Reshaping a nanobody against a Thermodesulfovibrio nucleotidyltransferase domain

The surface covered by this nanobody ran from a helix near the target's N-terminus, across a largely hydrophobic strand, to another helix just beyond it. The target was a polymerase beta nucleotidyltransferase domain-containing protein from Thermodesulfovibrio, possibly represented by a single domain. All structures and binding changes described here were computed, and none was measured.

Target sequence: MKELIEKEKILSKIRDILIKYGNSIKFAYLFGSVAKGHSDEYSDIDIGIYFAENLSDEVKNSVRFEIMDTLEPYKVDICYLDSDDIDPEIFLEATDGIPIIINDEETLYDARIKYVHLFEELKSLA

Starting nanobody: QVQLQESGGGLVQPGGSLRLSCAASGTSFRLYYVGWYRQAPGKERELVASIFLNGRTEYAESVEGRFTISRDNVKNTLYLQMNSLKPEDTAMYYCRDFVRQSWGQGTQVTVSS

In silico complex, binder last:
Amino acid sequence: MKELIEKEKILSKIRDILIKYGNSIKFAYLFGSVAKGHSDEYSDIDIGIYFAENLSDEVKNSVRFEIMDTLEPYKVDICYLDSDDIDPEIFLEATDGIPIIINDEETLYDARIKYVHLFEELKSLA
Amino acid sequence: QVQLQESGGGLVQPGGSLRLSCAASGTSFRLYYVGWYRQAPGKERELVASIFLNGRTEYAESVEGRFTISRDNVKNTLYLQMNSLKPEDTAMYYCRDFVRQSWGQGTQVTVSS
Repeated sequence: MKELIEKEKILSKIRDILIKYGNSIKFAYLFGSVAKGHSDEYSDIDIGIYFAENLSDEVKNSVRFEIMDTLEPYKVDICYLDSDDIDPEIFLEATDGIPIIINDEETLYDARIKYVHLFEELKSLA
Repeated sequence: QVQLQESGGGLVQPGGSLRLSCAASGTSFRLYYVGWYRQAPGKERELVASIFLNGRTEYAESVEGRFTISRDNVKNTLYLQMNSLKPEDTAMYYCRDFVRQSWGQGTQVTVSS
């Protein structure tokens, strides 16, 4: 169907960009309405990217810019999954989405365990 | 690295059912996002159904309500239950691991009187 074809085109374009950065990208996910198949021409494209630890802000910005430029006219929101300030719920929502690449399965696994625990702690305090 | 092998295709009459299997093998792997595609002669390969590691599923409109994708994480096997088959469902069916960009070799489904 149209939504499935568009989703695969979006995934392919993002993957082609991210693959060029090799292990600088530990993993990346497509999430939000496009990943769930409820997209329309006004939907944001939500992308979560977990960058390698010693990566400069210049490289991260280059990745962001290239994705945003390639996916015009879509509005693209890029979430840094490696951020110390990330909302645990957002991390889990992103990684419940469609994986674009996974170069470091151990980091993904360990991070999900951490954020499940943090999410459960936050729920108990609310 | 993952290797995918489909089975369960065959010839069936309209209205019949088939169950496809895709056995996944390899070392140290998880099937994060996997799905079934099909390709009829002279047409492009199209996604039919997909399933996430957590069990969430998605379907093409043309098969929704008739096909059910499922997975067995213990056996690392992906299934497609196909009910109420129609002649337009005739195609080679492939399973795919999206993360690893791996494809199976395909299994033929033919719906004909």

Residues are numbered sequentially along each chain, without an antibody numbering scheme. Each round made substitutions in the reference, meaning the best nanobody so far, and was compared with it.

Round 1. F52Y and R56K altered CDR2, where Phe52 lay against target Gly97 and Ile98, and Arg56 hydrogen-bonded to the backbone of target Asp96. The pair was predicted to weaken binding. Tyr52 kept the packing and added a hydrogen bond to the backbone of target Ala35, while Lys56 only grazed target Lys36. With one hydrogen bond traded for another, the contacts did not clearly explain the decline.

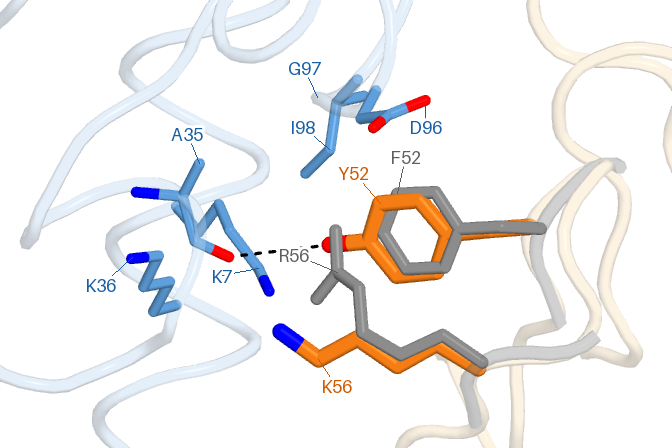
F52Y and R56K near target Lys36, Asp96 and Ile98, with old side chains gray, new ones orange and target residues blue. Only one of the repeated predictions is pictured each time, with dashes for its possible hydrogen bonds; only those that persist from model to model count as bonds in the text.

Round 2. Y59V changed a CDR2 residue that brushed target Leu4, and F98W a CDR3 residue in faint contact with target Glu8 and Arg15. Together they were expected to enhance affinity, and both entered the reference. Val59 made no lasting contact, but Trp98 packed against target Glu8, Leu11 and Ser12 and hydrogen-bonded to the backbone of target Pro99. The indole probably helped by spanning helix and strand with a larger ring and an NH donor, although its effect was not isolated.

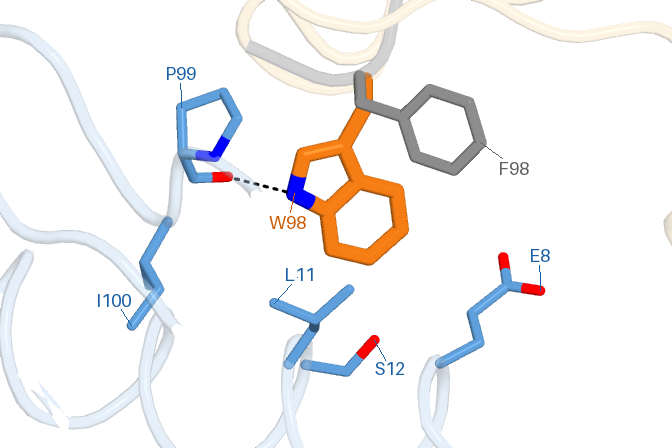
F98W among target Glu8, Leu11, Ser12, Pro99 and Ile100.

Round 3. F52A and R56N shortened the CDR2 side chains that met target Gly97 and Ile98 and the Asp96 backbone. This was computed to be favorable, and both were carried forward. Neither new residue touched the target steadily, but nanobody Asn54 took up a hydrogen bond to that backbone. Nanobody Leu47 gained packing with target Glu8 as Trp98 lost it, and nanobody Glu58 settled against target Leu4. Removing bulk may have let the nanobody seat itself differently.

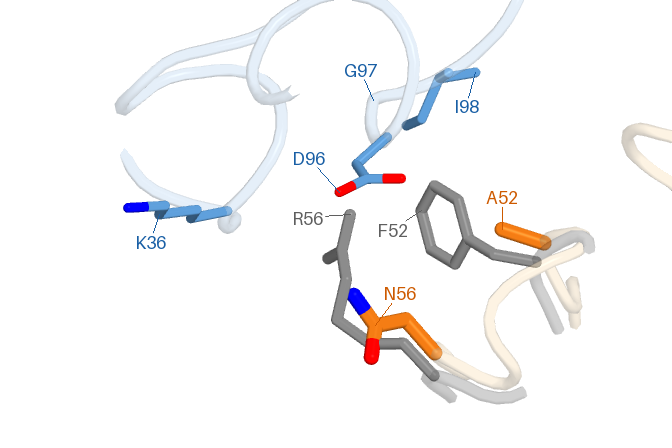
F52A and R56N beside target Lys36, Asp96, Gly97 and Ile98.

Round 4. Y33K replaced the CDR1 ring resting on target Ile98 and Pro99, while S50G removed a CDR2 side chain that just reached target Leu4. Binding was predicted to be severely impaired, and the reference stood. The variant could not be placed reliably on the target. A charged, flexible lysine was plausibly a poor cover for that hydrophobic patch.

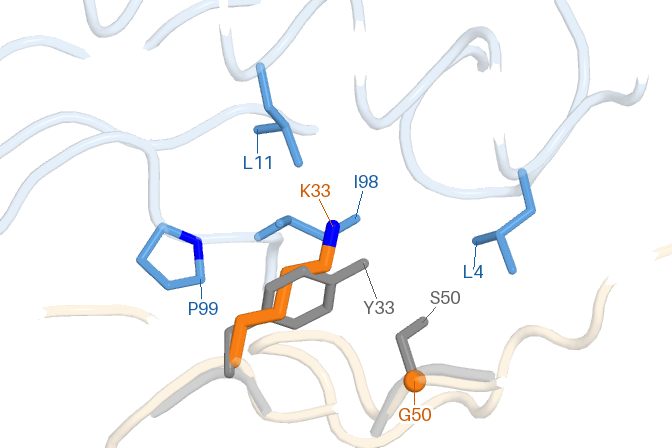
Y33K and S50G laid onto the earlier design's pose, near target Leu4, Ile98 and Pro99.

Round 5. Y32Q and W98V changed two aromatic residues. Tyr32 in CDR1 packed against target Ile102, Glu105 and Leu108 and hydrogen-bonded to Glu105. Trp98 now lay along target Leu11, Ser12 and Arg15, with hydrogen bonds to the backbone of target Pro99 and Ile100. The pair was expected to reduce affinity greatly, and no dependable pose emerged. Both replacements offered less packing surface, and valine had no side-chain donor, so either could have been responsible.

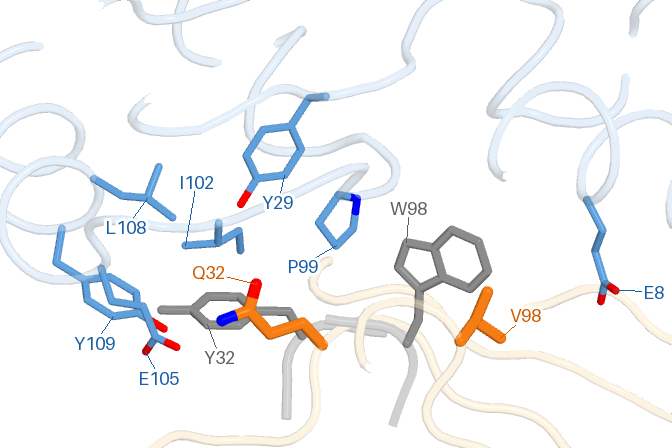
Y32Q and W98V with target Glu8, Pro99, Ile102, Glu105 and Leu108.

Round 6. In CDR1, F29G removed a ring with no stable target contact, and Y33L replaced the ring over target Ile98 and Pro99. The result was computed to be highly unfavorable, with the binding geometry left uncertain. Leucine's hydrophobicity may not have made up for its different shape, or glycine may have loosened the loop.

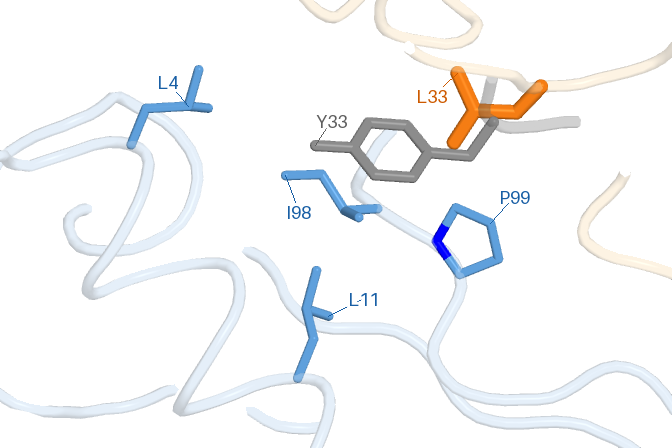
Y33L laid onto the earlier design's pose, near target Ile98 and Pro99.

Round 7. V59F enlarged a residue that skimmed target Leu4, and R100L replaced the CDR3 arginine that formed a salt bridge with target Glu105. These substitutions were predicted to weaken binding sharply. No convincing complex was obtained. Leucine had no polar group to offer the carboxylate, a possible cost alongside the added bulk at position 59.

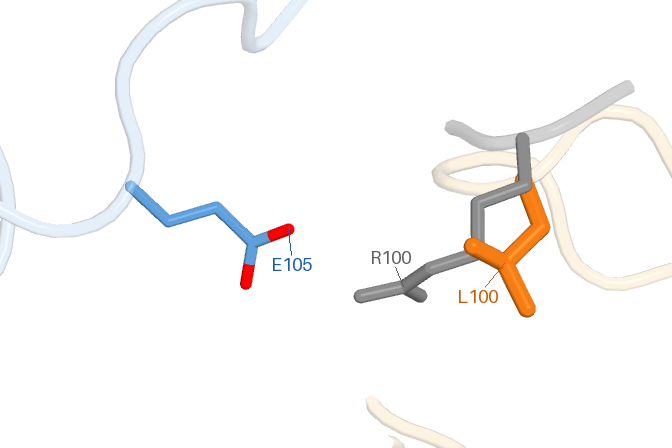
R100L laid onto the earlier design's pose, beside target Glu105.

Round 8. N54L and V59I changed the CDR2 residues that hydrogen-bonded to the backbone of target Asp96 and lightly touched target Leu4, respectively. Affinity was expected to be much reduced, and the nanobody's placement became doubtful. Leucine could not reproduce an amide's hydrogen bonding, which may have mattered, though isoleucine could also have contributed.

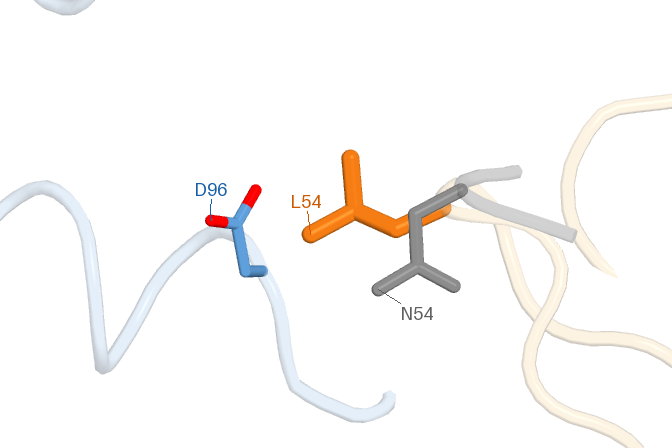
N54L laid onto the earlier design's pose, next to target Asp96.

Round 9. V99G and R100K altered neighbors in CDR3, where Val99 sat against target Pro99 and Ile102 and Arg100 paired with target Glu105. The combination was predicted to impair binding substantially and gave no trustworthy pose. Keeping the positive charge was not enough in this variant, perhaps because glycine removed packing and made the loop more flexible.

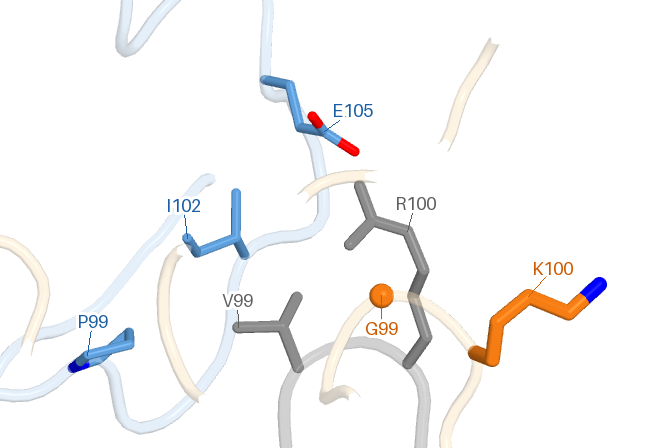
V99G and R100K laid onto the earlier design's pose, near target Pro99, Ile102 and Glu105.

Round 10. T57A trimmed a CDR2 residue that had no regular target contact, and R100Y replaced the salt-bridge partner of target Glu105. The pair was predicted to strengthen binding, and the variant became the reference. Ala57 stayed clear of the target, while Tyr100 both packed against Glu105 and hydrogen-bonded to it. A ring with a hydroxyl apparently suited this glutamate, though a contribution from Ala57 could not be excluded.

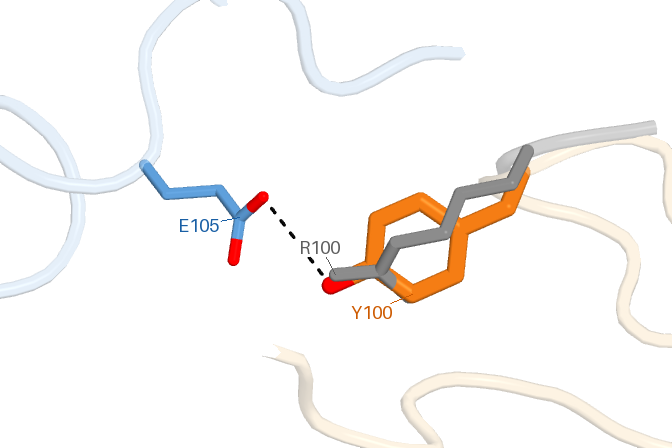
R100Y beside target Glu105.

Round 11. S50N enlarged the serine at the fringe of target Leu4, and Y100I replaced the ring bonded to target Glu105. This pairing was computed to be strongly unfavorable, and its contacts could not be established. Like leucine before it, isoleucine lacked a donor for the glutamate, while asparagine may have crowded position 50.

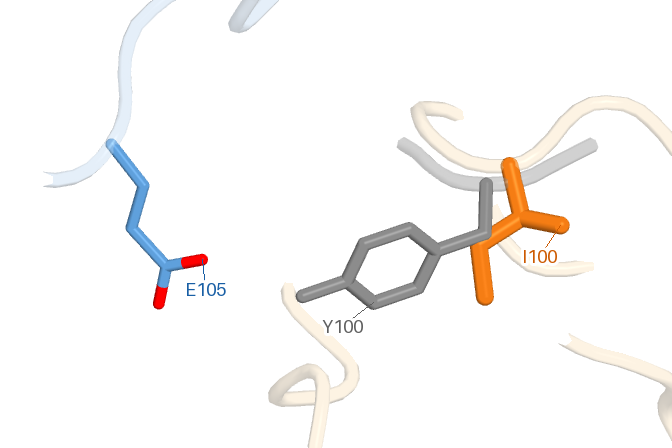
Y100I next to target Glu105.

Round 12. Y32P and Y100V removed both tyrosines that packed against and hydrogen-bonded to target Glu105, with Tyr32 also covering target Ile102. A large reduction in affinity was expected. No reliable arrangement of the two proteins was found. Neither replacement could bond to the carboxylate through its side chain, and proline may also have distorted CDR1.

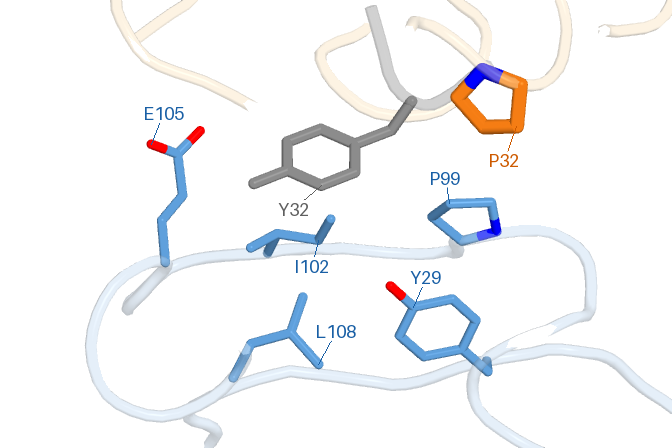
Y32P near target Pro99, Ile102, Glu105 and Leu108.

Round 13. R30A shortened a CDR1 residue by then only glancing off target Tyr109, and Y33R replaced the tyrosine on target Ile98 and Pro99. Binding was predicted to weaken greatly, with no well-defined pose. Since Arg30 made so little contact, losing the ring over the hydrophobic strand seemed the likelier cause.

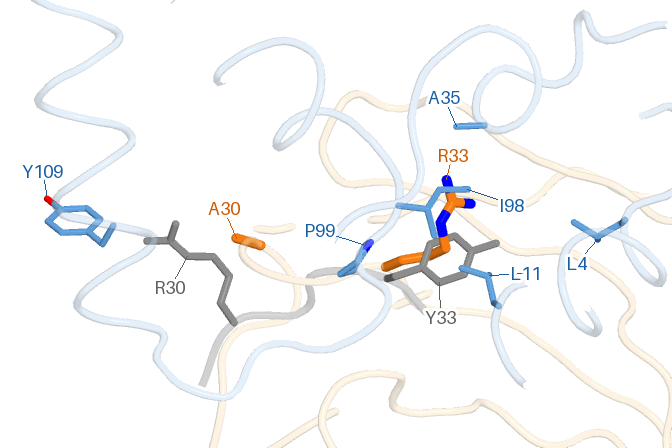
Y33R and R30A laid onto the earlier design's pose, with target Ile98, Pro99 and Tyr109.

Round 14. E58I replaced a CDR2 glutamate that packed against target Leu4 and formed a salt bridge with target Lys7. V99I lengthened the valine on target Pro99 and Ile102. Together they were computed to be very unfavorable. Ile58 still touched Leu4 and Lys7 but without the salt bridge, Ile99 extended its contacts to target Ile101, and nanobody Tyr100 lost its packing with target Glu105. The extra hydrophobic contact apparently did not repay the lost charge pair and altered CDR3 fit.

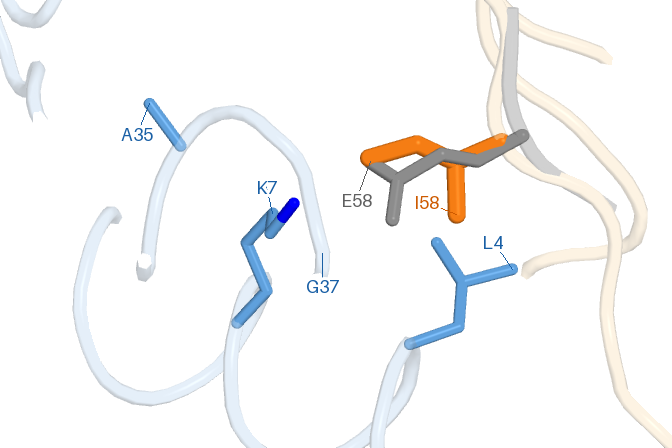
E58I beside target Leu4 and Lys7.

Round 15. R30Y changed the arginine marginally touching target Tyr109, and Y33F removed the hydroxyl from the ring on target Ile98 and Pro99. These changes were expected to reduce affinity markedly, and the pose was unresolved. The known contacts did not explain this, since phenylalanine kept the ring. Either the hydroxyl mattered or Tyr30 was disruptive.

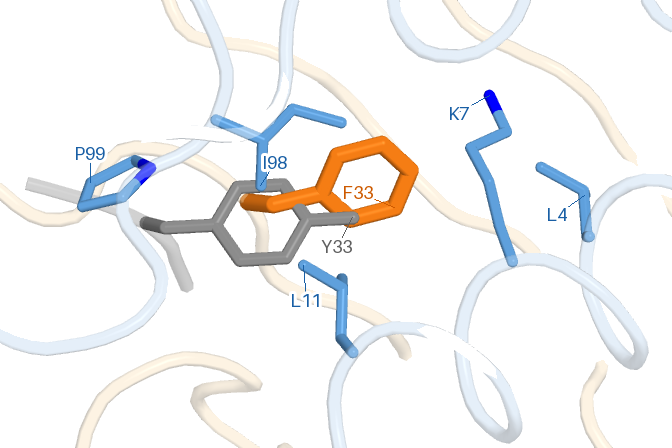
Y33F near target Leu4, Lys7, Leu11, Ile98 and Pro99.

Round 16. Y32R replaced the tyrosine on target Ile102 and Glu105, and R96N removed a CDR3 arginine that by then formed a salt bridge with target Glu8. The variant was predicted to impair binding severely and could not be positioned with confidence. Arg32 could in principle have paired with Glu105, but probably not well enough to offset losing a ring and an existing salt bridge.

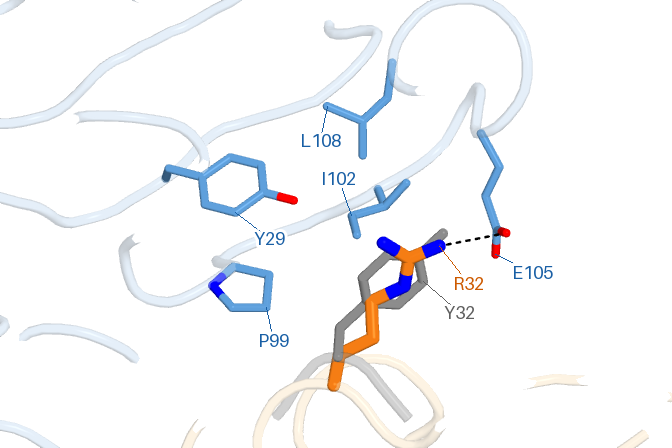
Y32R among target Pro99, Ile102, Glu105 and Leu108.

Round 17. S28G changed a CDR1 serine without persistent target contact. W98F restored the original residue in place of the indole that lay along target Leu11, Ser12 and Arg15 and bonded to the strand's backbone. Binding was predicted to weaken considerably. Gly28 grazed target Glu105, and Phe98 only brushed target Arg15. Nanobody Arg30 gained packing with target Tyr109, while Tyr100 lost its packing with target Glu105. As in round 2, the comparison suggested that position 98 benefited from the indole's size and donor.

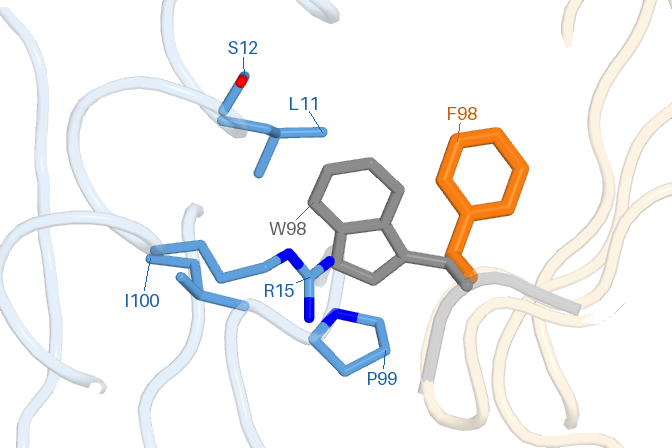
W98F with target Leu11, Ser12, Arg15, Pro99 and Ile100.

The best design was the reference established in round 10, carrying F52A, R56N, T57A, Y59V, F98W and R100Y. It was predicted to improve binding greatly over the start, with a confidently modelled interface.

Final nanobody: QVQLQESGGGLVQPGGSLRLSCAASGTSFRLYYVGWYRQAPGKERELVASIALNGNAEVAESVEGRFTISRDNVKNTLYLQMNSLKPEDTAMYYCRDWVYQSWGQGTQVTVSS

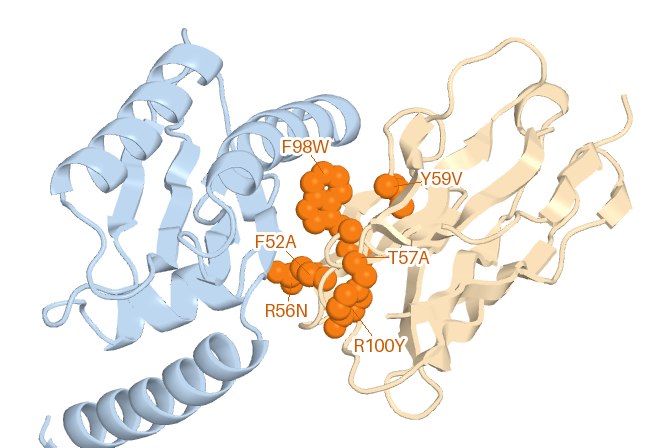
The whole final complex, with the target pale blue, the nanobody pale orange and side chains that differ from the start as orange spheres.

Because substitutions came in pairs, the preferences at individual positions remain inferences. The predictions favored an aromatic core: tryptophan at nanobody position 98 between the target's first helix and strand backbone, Tyr33 over target Ile98 and Pro99, and Tyr32 and Tyr100 giving target Glu105 both packing and hydrogen bonds. Compact, hydrophobic Val99 covered target Pro99 and Ile102.

Along the first helix, the favored design paired nanobody Glu58 with target Lys7 and nanobody Arg96 with target Glu8. Framework Tyr37 and Leu47 also met that glutamate, and nanobody Gln101 rested on target Arg15. In CDR2, the predictions preferred smaller side chains at 52 and 56, with polar Asn54 retained. They argued against replacing the core aromatics, putting an aliphatic residue at 100, or giving up either salt bridge on the first helix.